Scientist: The target is an FHA domain-containing protein from Pseudoalteromonas: MAHLLLAQTNDHILLKPLHRFGRAQDEVDTQVFGIEISRHHAVIVWTGEQWMLKDISKNGVFVNQVKISPEVDTVLSLGDVITFSDLHPHSFVVSSLAPPKQSG

The starting binder is a nanobody: EVQLVESGGGVVQPGGSLRLSCAASGFTISDHYMYWYRQAAGIERELIASINDDGSAFYVDSVKGRFTISRDNSENTMYLQMNSLRAEDTGLYYCASARISGDYYSGNSLYWGQGTLVTVSS

A model of the two together, with the target as the first chain:
């Protein structure tokens, strides 16, 4: 399974083909805590060919310490370090890029 | 007692090859994700390759096409075949392991080896 590792704890996060991140527990697939985290903060999606990250937040998403453009798909590579705001204490490391089982 | 032990490091000339091994004890790797990290002197440890439980393998761009990660669950061992070695590949190589969980916040820490030194010098 494609997954991220949470850098501080090394917990792994298994990616669904459309994987939602944010503060709103019942409306996302991975809840991310923090004052600067939007209810719907980011999505990671399998396009059929690659994993892409989209920032849909108020305060931004960072990949390798660079703020990505809001609403623009960013291709993920192994080892990319994702943070969901500049105030969030934890980083998520792209640790597997396996396609979803049953392509699609 | 959980333990990961790397071996196979050494001194090699540019263009040469090495094969690293990561032997696990105290657990079976069949239900784990496995990783290779490397650390050059004075900088942070970086992920360079990962392998899922089903054998799917992934690499950072700097090693893609030159390195091959593999696993042998019957030997409880992961490997890294390193070809076309370059000076920038010099560093400590660590294996790491994460137990697979059904929950996306698993609470499982990475297990780490002690590292094996690879020196690529002319």
């Amino acid at each position: 399974m494609a997954h991220l590792l949470l850098a501080q704890t090394n917990d792994h996060i298994l990616l669904k083909p459309l994987h939602r991140f944010g503060r709103a527990q019942d409306e996302v697939d991975t809840q991310v805590f923090g004052i600067e985290i939007s209810r719907h903060h980011a999505v990671i999606v399998w396009t059929g060919e690659q994993w892409m990250l989209k920032d849909i937040s108020k305060n931004g998403v960072f990949v390798n310490q660079v703020k990505i453009s809001p609403e623009v798909d960013t291709v993920l590579s192994l080892g990319d370090v994702i943070t969901f705001s500049d105030l969030h204490p934890h980083s998520f490391v792209v640790s597997s890029l396996a396609p979803p089982k049953q392509s699609g | 007692e959980v333990q990961l032990v790397e071996s196979g490091g050494g001194v090699v000339q540019p263009g040469g090859s090495l094969r690293l091994s990561c032997a696990a004890s105290g657990f079976t790797i069949s239900d784990h994700y496995m990783y290779w990290y490397r650390q050059a002197a004075g900088i942070e440890r970086e992920l360079i390759a990962s392998i899922n439980d089903d054998g799917s393998a992934f690499y950072v761009d700097s090693v893609k096409g030159r390195f091959t990660i593999s696993r042998d669950n019957s030997e409880n061992t992961m490997y890294l075949q390193m070809n076309s070695l370059r000076a920038e590949d010099t560093g400590l190589y660590y294996c790491a392991s994460a137990r697979i969980s059904g929950d996306y916040y698993s609470g499982n820490s990475l297990y780490w080896g002690q590292g094996t030194l690879v020196t690529v010098s002319s």

Where do they meet?

Colleague: Numbering each chain sequentially, without an antibody scheme, the site covers target strands bearing His3, Leu5, Asn10 to Leu14, Ser95 and Ser96, and loop residues such as Leu78 and Leu97. The binder's CDR1 faces His3, its CDR2 and framework meet the region of Leu78 and Ser95, and its CDR3 lies near Asn10 and Ile13. All structures and binding effects here are predictions, so experiments might disagree.

Scientist: What do Phe58→Asp and Ser106→Arg do to the binder?

Colleague: Phe58, in CDR2, rests against target Leu78, Leu97 and Ala98, while Ser106, in CDR3, grazes Asp11 and His12. The pair is predicted to be beneficial, giving the best design so far. Asp58 keeps both leucine contacts and hydrogen-bonds to the Leu97 backbone, whereas Arg106 finds no lasting partner. That bond may explain the gain, though this mutant cannot separate the substitutions.

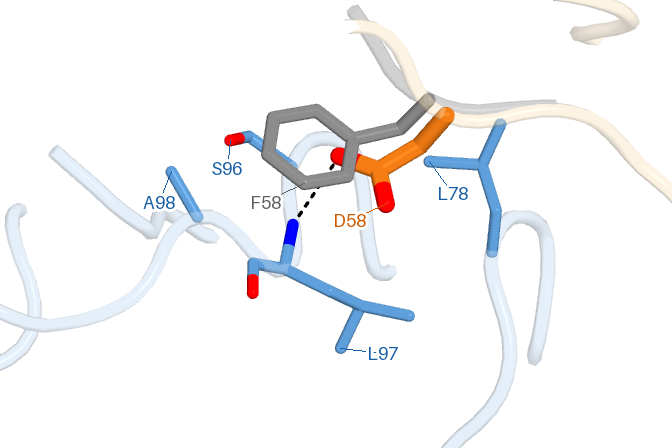
Phe58→Asp beside Leu78 and Leu97, with the old side chain gray, the new one orange and target residues blue. Each close-up shows one of several predicted models, with close polar atoms joined by dashes; the discussion ignores those that don't recur across predictions.

Scientist: What about Asp58→Phe, keeping Arg106?

Colleague: Asp58 touches both target leucines and bonds to the Leu97 backbone. Reverting it is predicted to be strongly deleterious, and no reliable pose emerges. The phenyl ring cannot make that hydrogen bond, which suggests that polar anchoring matters even among leucines. Asp58 stays.

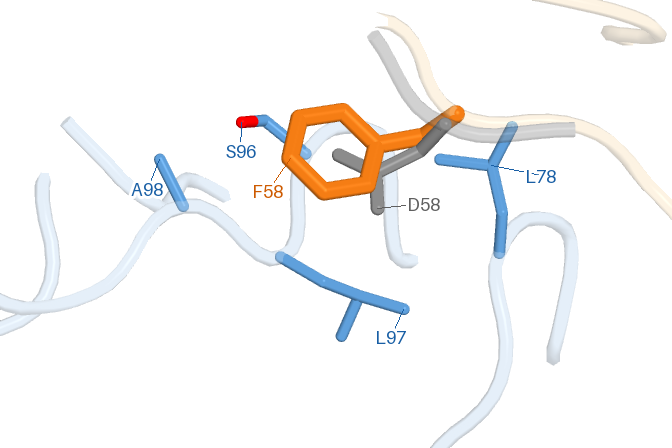
Asp58→Phe near target Leu78, Leu97 and Ala98.

Scientist: And Asn52→Glu with Asn108→Leu?

Colleague: In CDR2, Asn52 hydrogen-bonds to target Ser96; in CDR3, Asn108 brushes Asn10, Asp11 and His12. This mutant is predicted to be highly deleterious, so both asparagines remain. Its placement is uncertain. Glutamate may be too long for the bond, or leucine ill suited to polar neighbours.

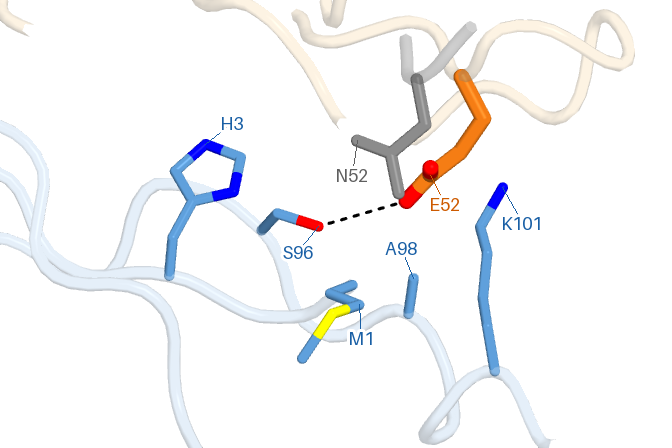
Asn52→Glu with target Met1, His3 and Ser96.

Scientist: How does Asp58→Ile fare alongside Tyr105→Arg?

Colleague: Asp58 holds the target's Leu97 backbone, and CDR3's Tyr105 lightly touches Asp29 and Thr30. The prediction is strongly deleterious, with no dependable pose, and neither is kept. Isoleucine cannot supply aspartate's hydrogen bond, a plausible cause, although the arginine may contribute.

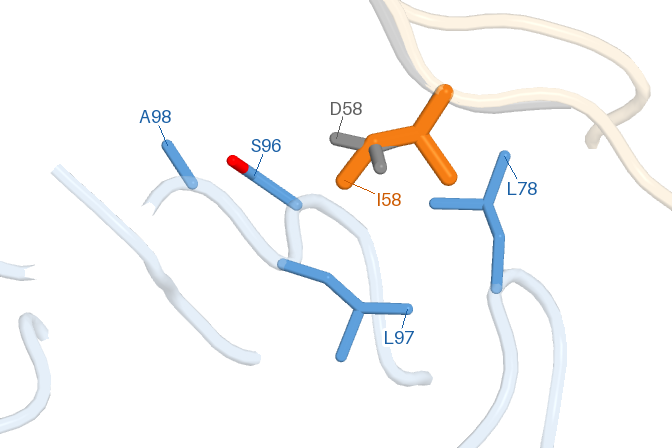
Asp58→Ile, overlaid on the earlier design's pose, near target Leu78 and Leu97.

Scientist: What happens with Tyr104→Asp?

Colleague: This CDR3 tyrosine lies against target Leu14. Aspartate is predicted to be deleterious and is dropped. The binding geometry is unresolved, but a short, charged side chain probably makes a poor cover for leucine.

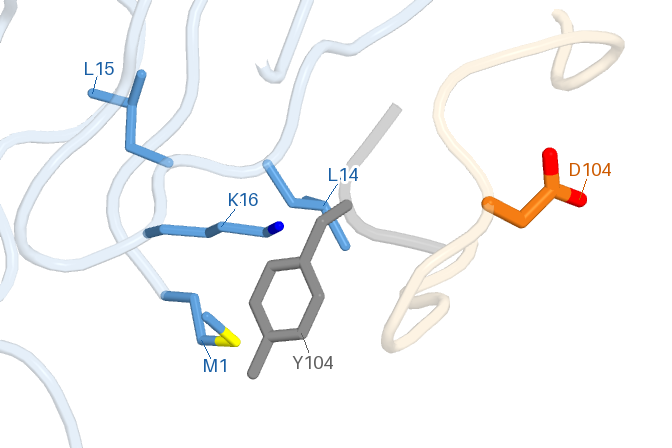
Tyr104→Asp, placed on the earlier design's pose, beside target Leu14 and Lys16.

Scientist: And Tyr104→Ile?

Colleague: Starting from the same contact with target Leu14, this substitution is predicted to be neutral, leaving the best design so far unchanged. Isoleucine skims target His12, Ile13, Leu14 and Asp29. Taken with the aspartate result, this suggests that hydrophobic character matters more here than an aromatic ring.

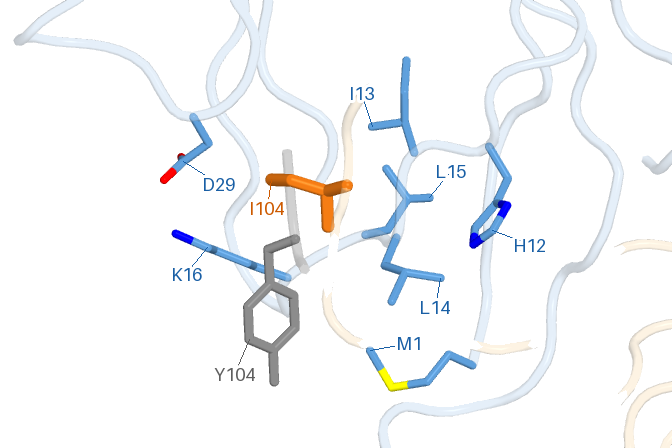
Tyr104→Ile among target His12, Ile13, Leu14 and Asp29.

Scientist: What of Ser50→Asp plus Asn108→Thr?

Colleague: Ser50, in CDR2, hydrogen-bonds to the target's Ser95 backbone, while Asn108 sits loosely by Asn10 through His12. Together the substitutions are predicted to be highly deleterious and are discarded. No clear pose results. Aspartate may fail to replace a hydroxyl donor, but the threonine's share is unknown.

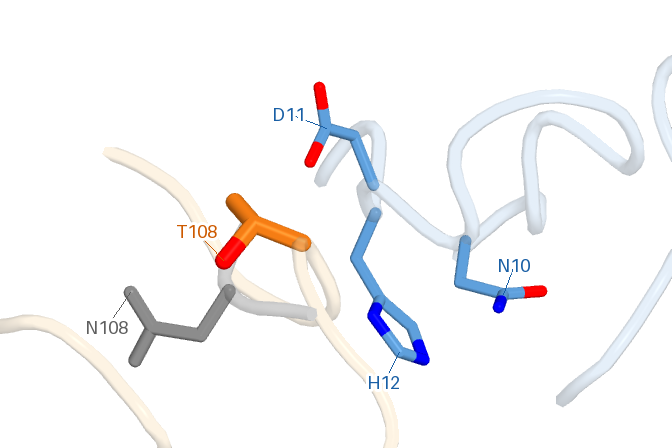
Asn108→Thr, overlaid on the earlier design's pose, near target Asn10, Asp11 and His12.

Scientist: How about Leu110→Tyr?

Colleague: Leu110, in CDR3, nestles against target Leu5 and Asn10. Tyrosine is predicted to be deleterious, so leucine stays. The mutant cannot be placed with confidence; perhaps the rigid ring and its hydroxyl fit poorly where a smaller, nonpolar group sits.

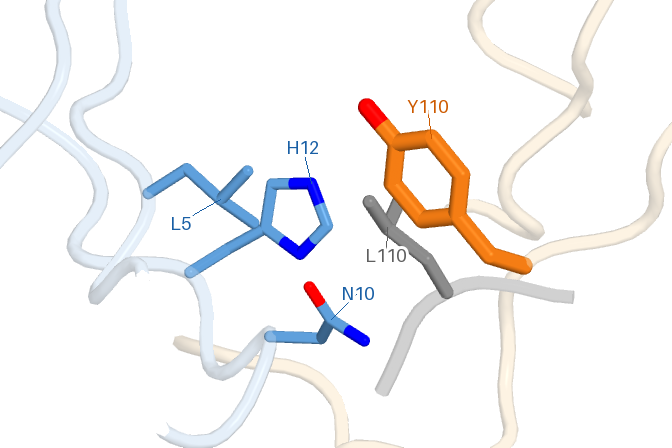
Leu110→Tyr beside target Leu5, Asn10 and His12.

Scientist: What does Tyr35→Arg do in CDR1?

Colleague: Tyr35 hydrogen-bonds to target His3 and His12 and also leans on His3. A strongly deleterious effect is predicted, without a trustworthy pose, and tyrosine is retained. Flexible, charged arginine probably cannot reproduce a ring that both packs and positions a hydroxyl between two histidines.

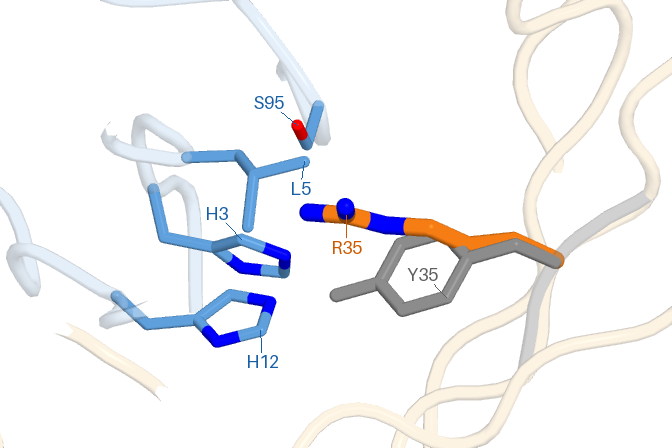
Tyr35→Arg, placed on the earlier design's pose, with target His3 and His12.

Scientist: And Asn52→Gly?

Colleague: Asn52 supplies a hydrogen bond to target Ser96. Glycine is predicted to be highly deleterious and is not adopted. The pose is uncertain, but removing the side chain presumably loses that bond and may loosen CDR2. Here the effect belongs to position 52 alone.

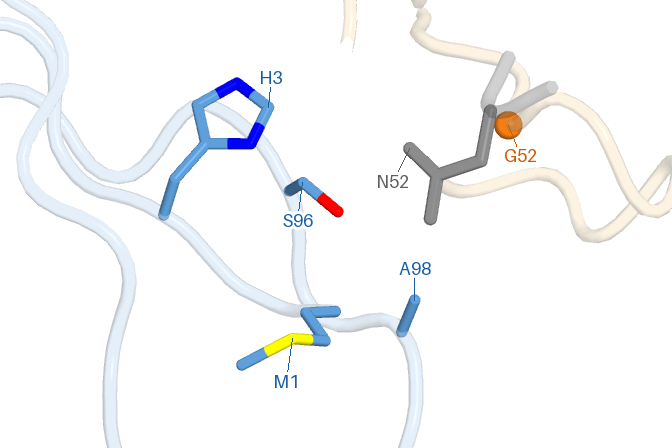
Asn52→Gly near target Met1, His3 and Ser96.

Scientist: What about Tyr35→His?

Colleague: Tyr35 bridges target His3 and His12. Histidine is predicted to be strongly deleterious, so tyrosine again remains. No convincing pose appears. Although aromatic and able to hydrogen-bond, histidine is shorter and may not reach both partners.

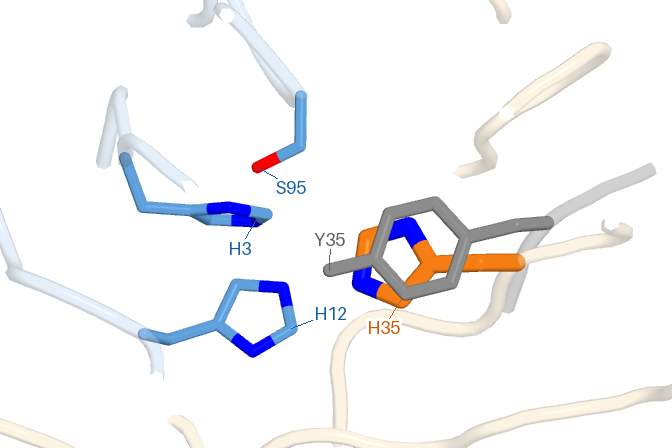
Tyr35→His beside target His3, His12 and Ser95.

Scientist: How do Asp58→Trp and Ser101→Val fare?

Colleague: Asp58 sits by target Leu78 and bonds to the Leu97 backbone; Ser101, in CDR3, just reaches Leu14. The combination is predicted to be highly deleterious and is set aside. Its contacts are unresolved. Trading the carboxylate for a bulky ring may be responsible, as with phenylalanine, though valine is not assessed separately.

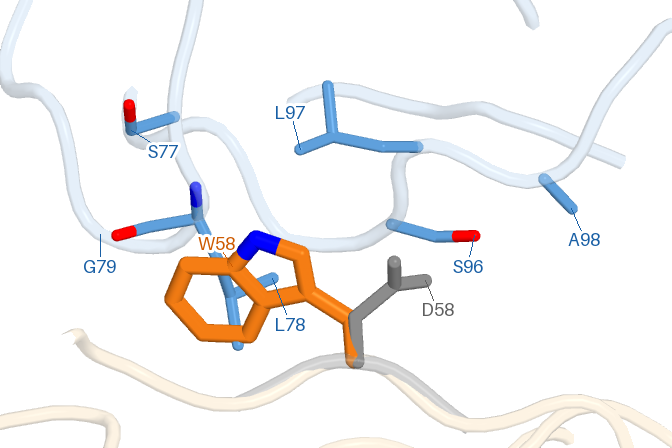
Asp58→Trp, overlaid on the earlier design's pose, near target Leu78, Gly79 and Leu97.

Scientist: And Tyr104→Ile together with Arg106→Ser?

Colleague: Tyr104 rests on target Leu14, and Arg106 has no consistent contact. This pair is predicted to be beneficial and becomes the best design so far. Ile104 packs against Leu14, while Ser106 grazes target Asp11. Since isoleucine alone is neutral, restoring serine appears to help, at least alongside Ile104. These contacts do not show why.

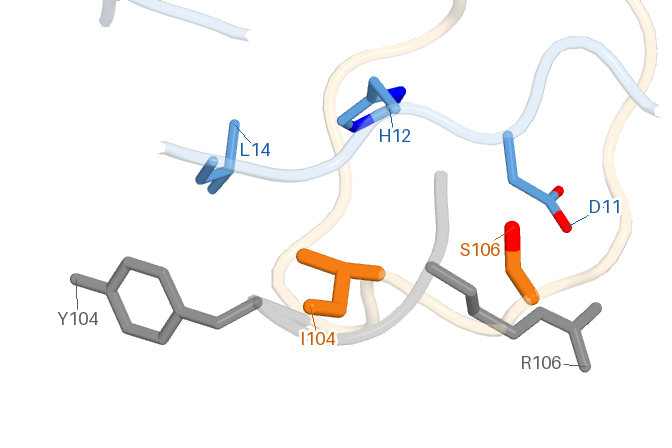
Tyr104→Ile and Arg106→Ser, with the old binder laid onto the new pose, near target Asp11, His12 and Leu14.

Scientist: From there, what about Gly107→Ile with Leu110→Gln?

Colleague: In CDR3, Gly107 brushes target Asp11, and Leu110 meets Leu5 and Asn10. The mutant is predicted to be strongly deleterious, and neither substitution carries forward. With no reliable pose, the cause is open: branched isoleucine could strain the loop, or polar glutamine could weaken the packing.

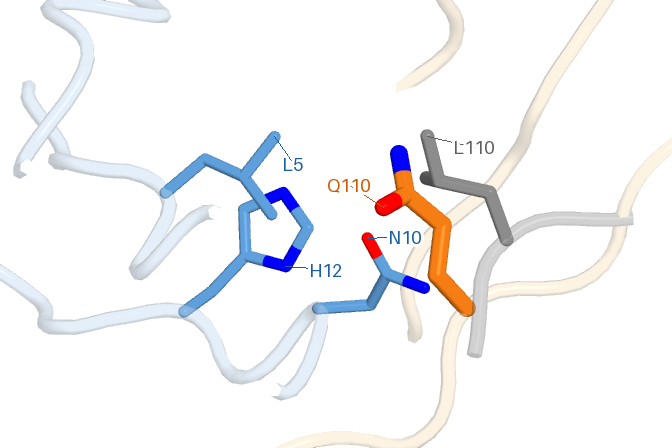
Leu110→Gln with target Leu5, Asn10 and His12.

Scientist: What does Asp58→Phe do in this background?

Colleague: Asp58 still contacts target Leu78 and Leu97, bonding to the latter's backbone. Phenylalanine is again predicted to be highly deleterious, with uncertain placement. Aspartate stays, and its advantage, probably that bond, holds with either version of CDR3.

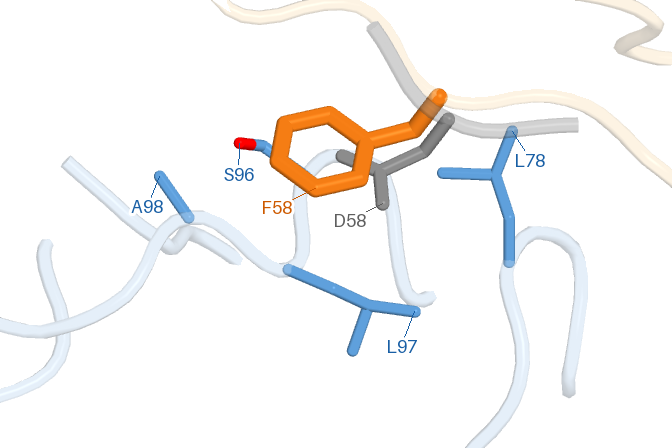
Asp58→Phe beside target Leu78, Ser96 and Leu97.

Scientist: And Gly107→Arg?

Colleague: Gly107 has only a glancing contact with target Asp11. Arginine is predicted to be strongly beneficial and joins the best design so far. It too only grazes Asp11, but binder Tyr105 now packs against and hydrogen-bonds to that residue. Binder Tyr33 also gains packing with target Leu14, while Leu110 loses its contact with Leu5. The benefit may be indirect, through a reshaped loop or general attraction to the acidic Asp11, since no salt bridge from Arg107 appears.

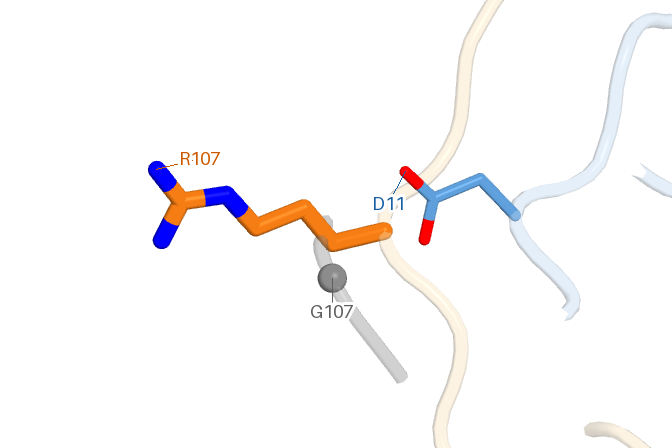
Gly107→Arg near target Asp11.

Scientist: How about Asp58→Ala?

Colleague: Asp58 retains its packing with target Leu78 and Leu97 and its backbone bond. Alanine is predicted to be deleterious and is not kept. It still touches Leu78 but loses both interactions with Leu97, which suggests that avoiding bulk is not enough at this position.

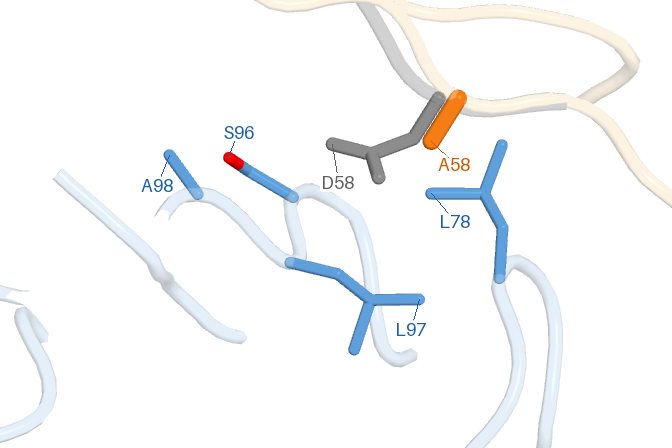
Asp58→Ala with target Leu78, Leu97 and Ala98.

Scientist: What happens with Asp103→Gly and Tyr105→Asn?

Colleague: In CDR3, Asp103 skims target Leu14, while Tyr105 bonds to Asp11 and lies against Asp11 and Ile13. The pair is predicted to be strongly deleterious and is dropped. Gly103 still brushes Leu14, but Asn105 bonds instead to target Thr30 and the Asp29 backbone. Binder Tyr35 loses its bond to His12, and Ile104 its backbone pairing with Leu14. CDR3 may have shifted, through either substitution or both.

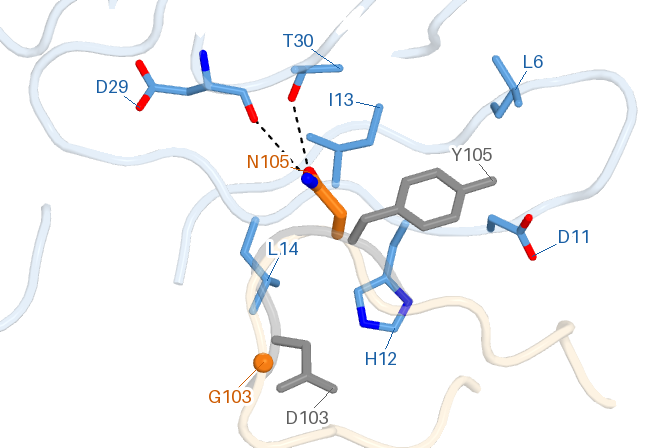
Tyr105→Asn and Asp103→Gly among target Asp11, Ile13, Leu14, Asp29 and Thr30.

Scientist: Which design comes out best overall?

Colleague: The one carrying Phe58→Asp, Tyr104→Ile and Gly107→Arg, which is predicted to be far better than the start and has a confidently modelled interface: EVQLVESGGGVVQPGGSLRLSCAASGFTISDHYMYWYRQAAGIERELIASINDDGSADYVDSVKGRFTISRDNSENTMYLQMNSLRAEDTGLYYCASARISGDIYSRNSLYWGQGTLVTVSS

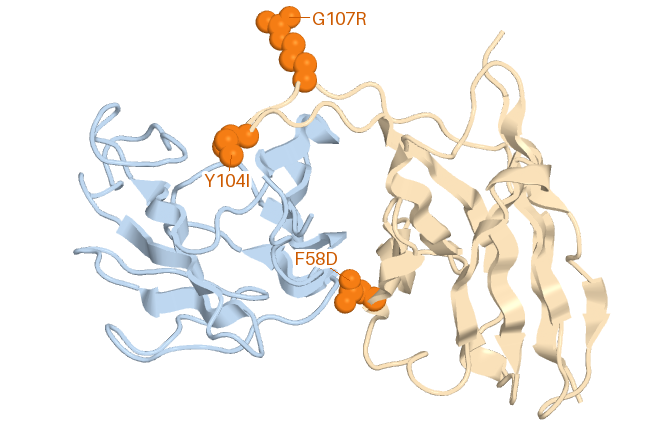
The whole final complex, with the target pale blue, the binder pale orange and side chains that differ from the start as orange spheres.

Scientist: So what does this target want from a binder?

Colleague: The predictions favor well-placed hydrogen bonds, many to the target's backbone, with hydrophobic packing around them. In CDR2, that means Asp58 for the Leu97 backbone, Asn52 for Ser96 and, less certainly, Ser50 for the Ser95 backbone. In CDR1, it means Tyr35 spanning His3 and His12. Packing by binder Tyr33, Leu47 and Val60 and a salt bridge from Asp53 to target Lys101 also appear, though no mutant probes them.

In CDR3, the backbones of Ile104 and Ser106 pair with target Leu14 and His12. The predictions favor a hydrophobic residue at 104, serine at 106, arginine at 107, leucine at 110 and probably tyrosine at 105, facing target Asp11.

They disfavor nonpolar residues at 58, glycine at 52, arginine or histidine at 35, aspartate at 104 and tyrosine at 110. Even beside the target's leucines, they prefer a short side chain that bonds to the backbone over a large hydrophobic one.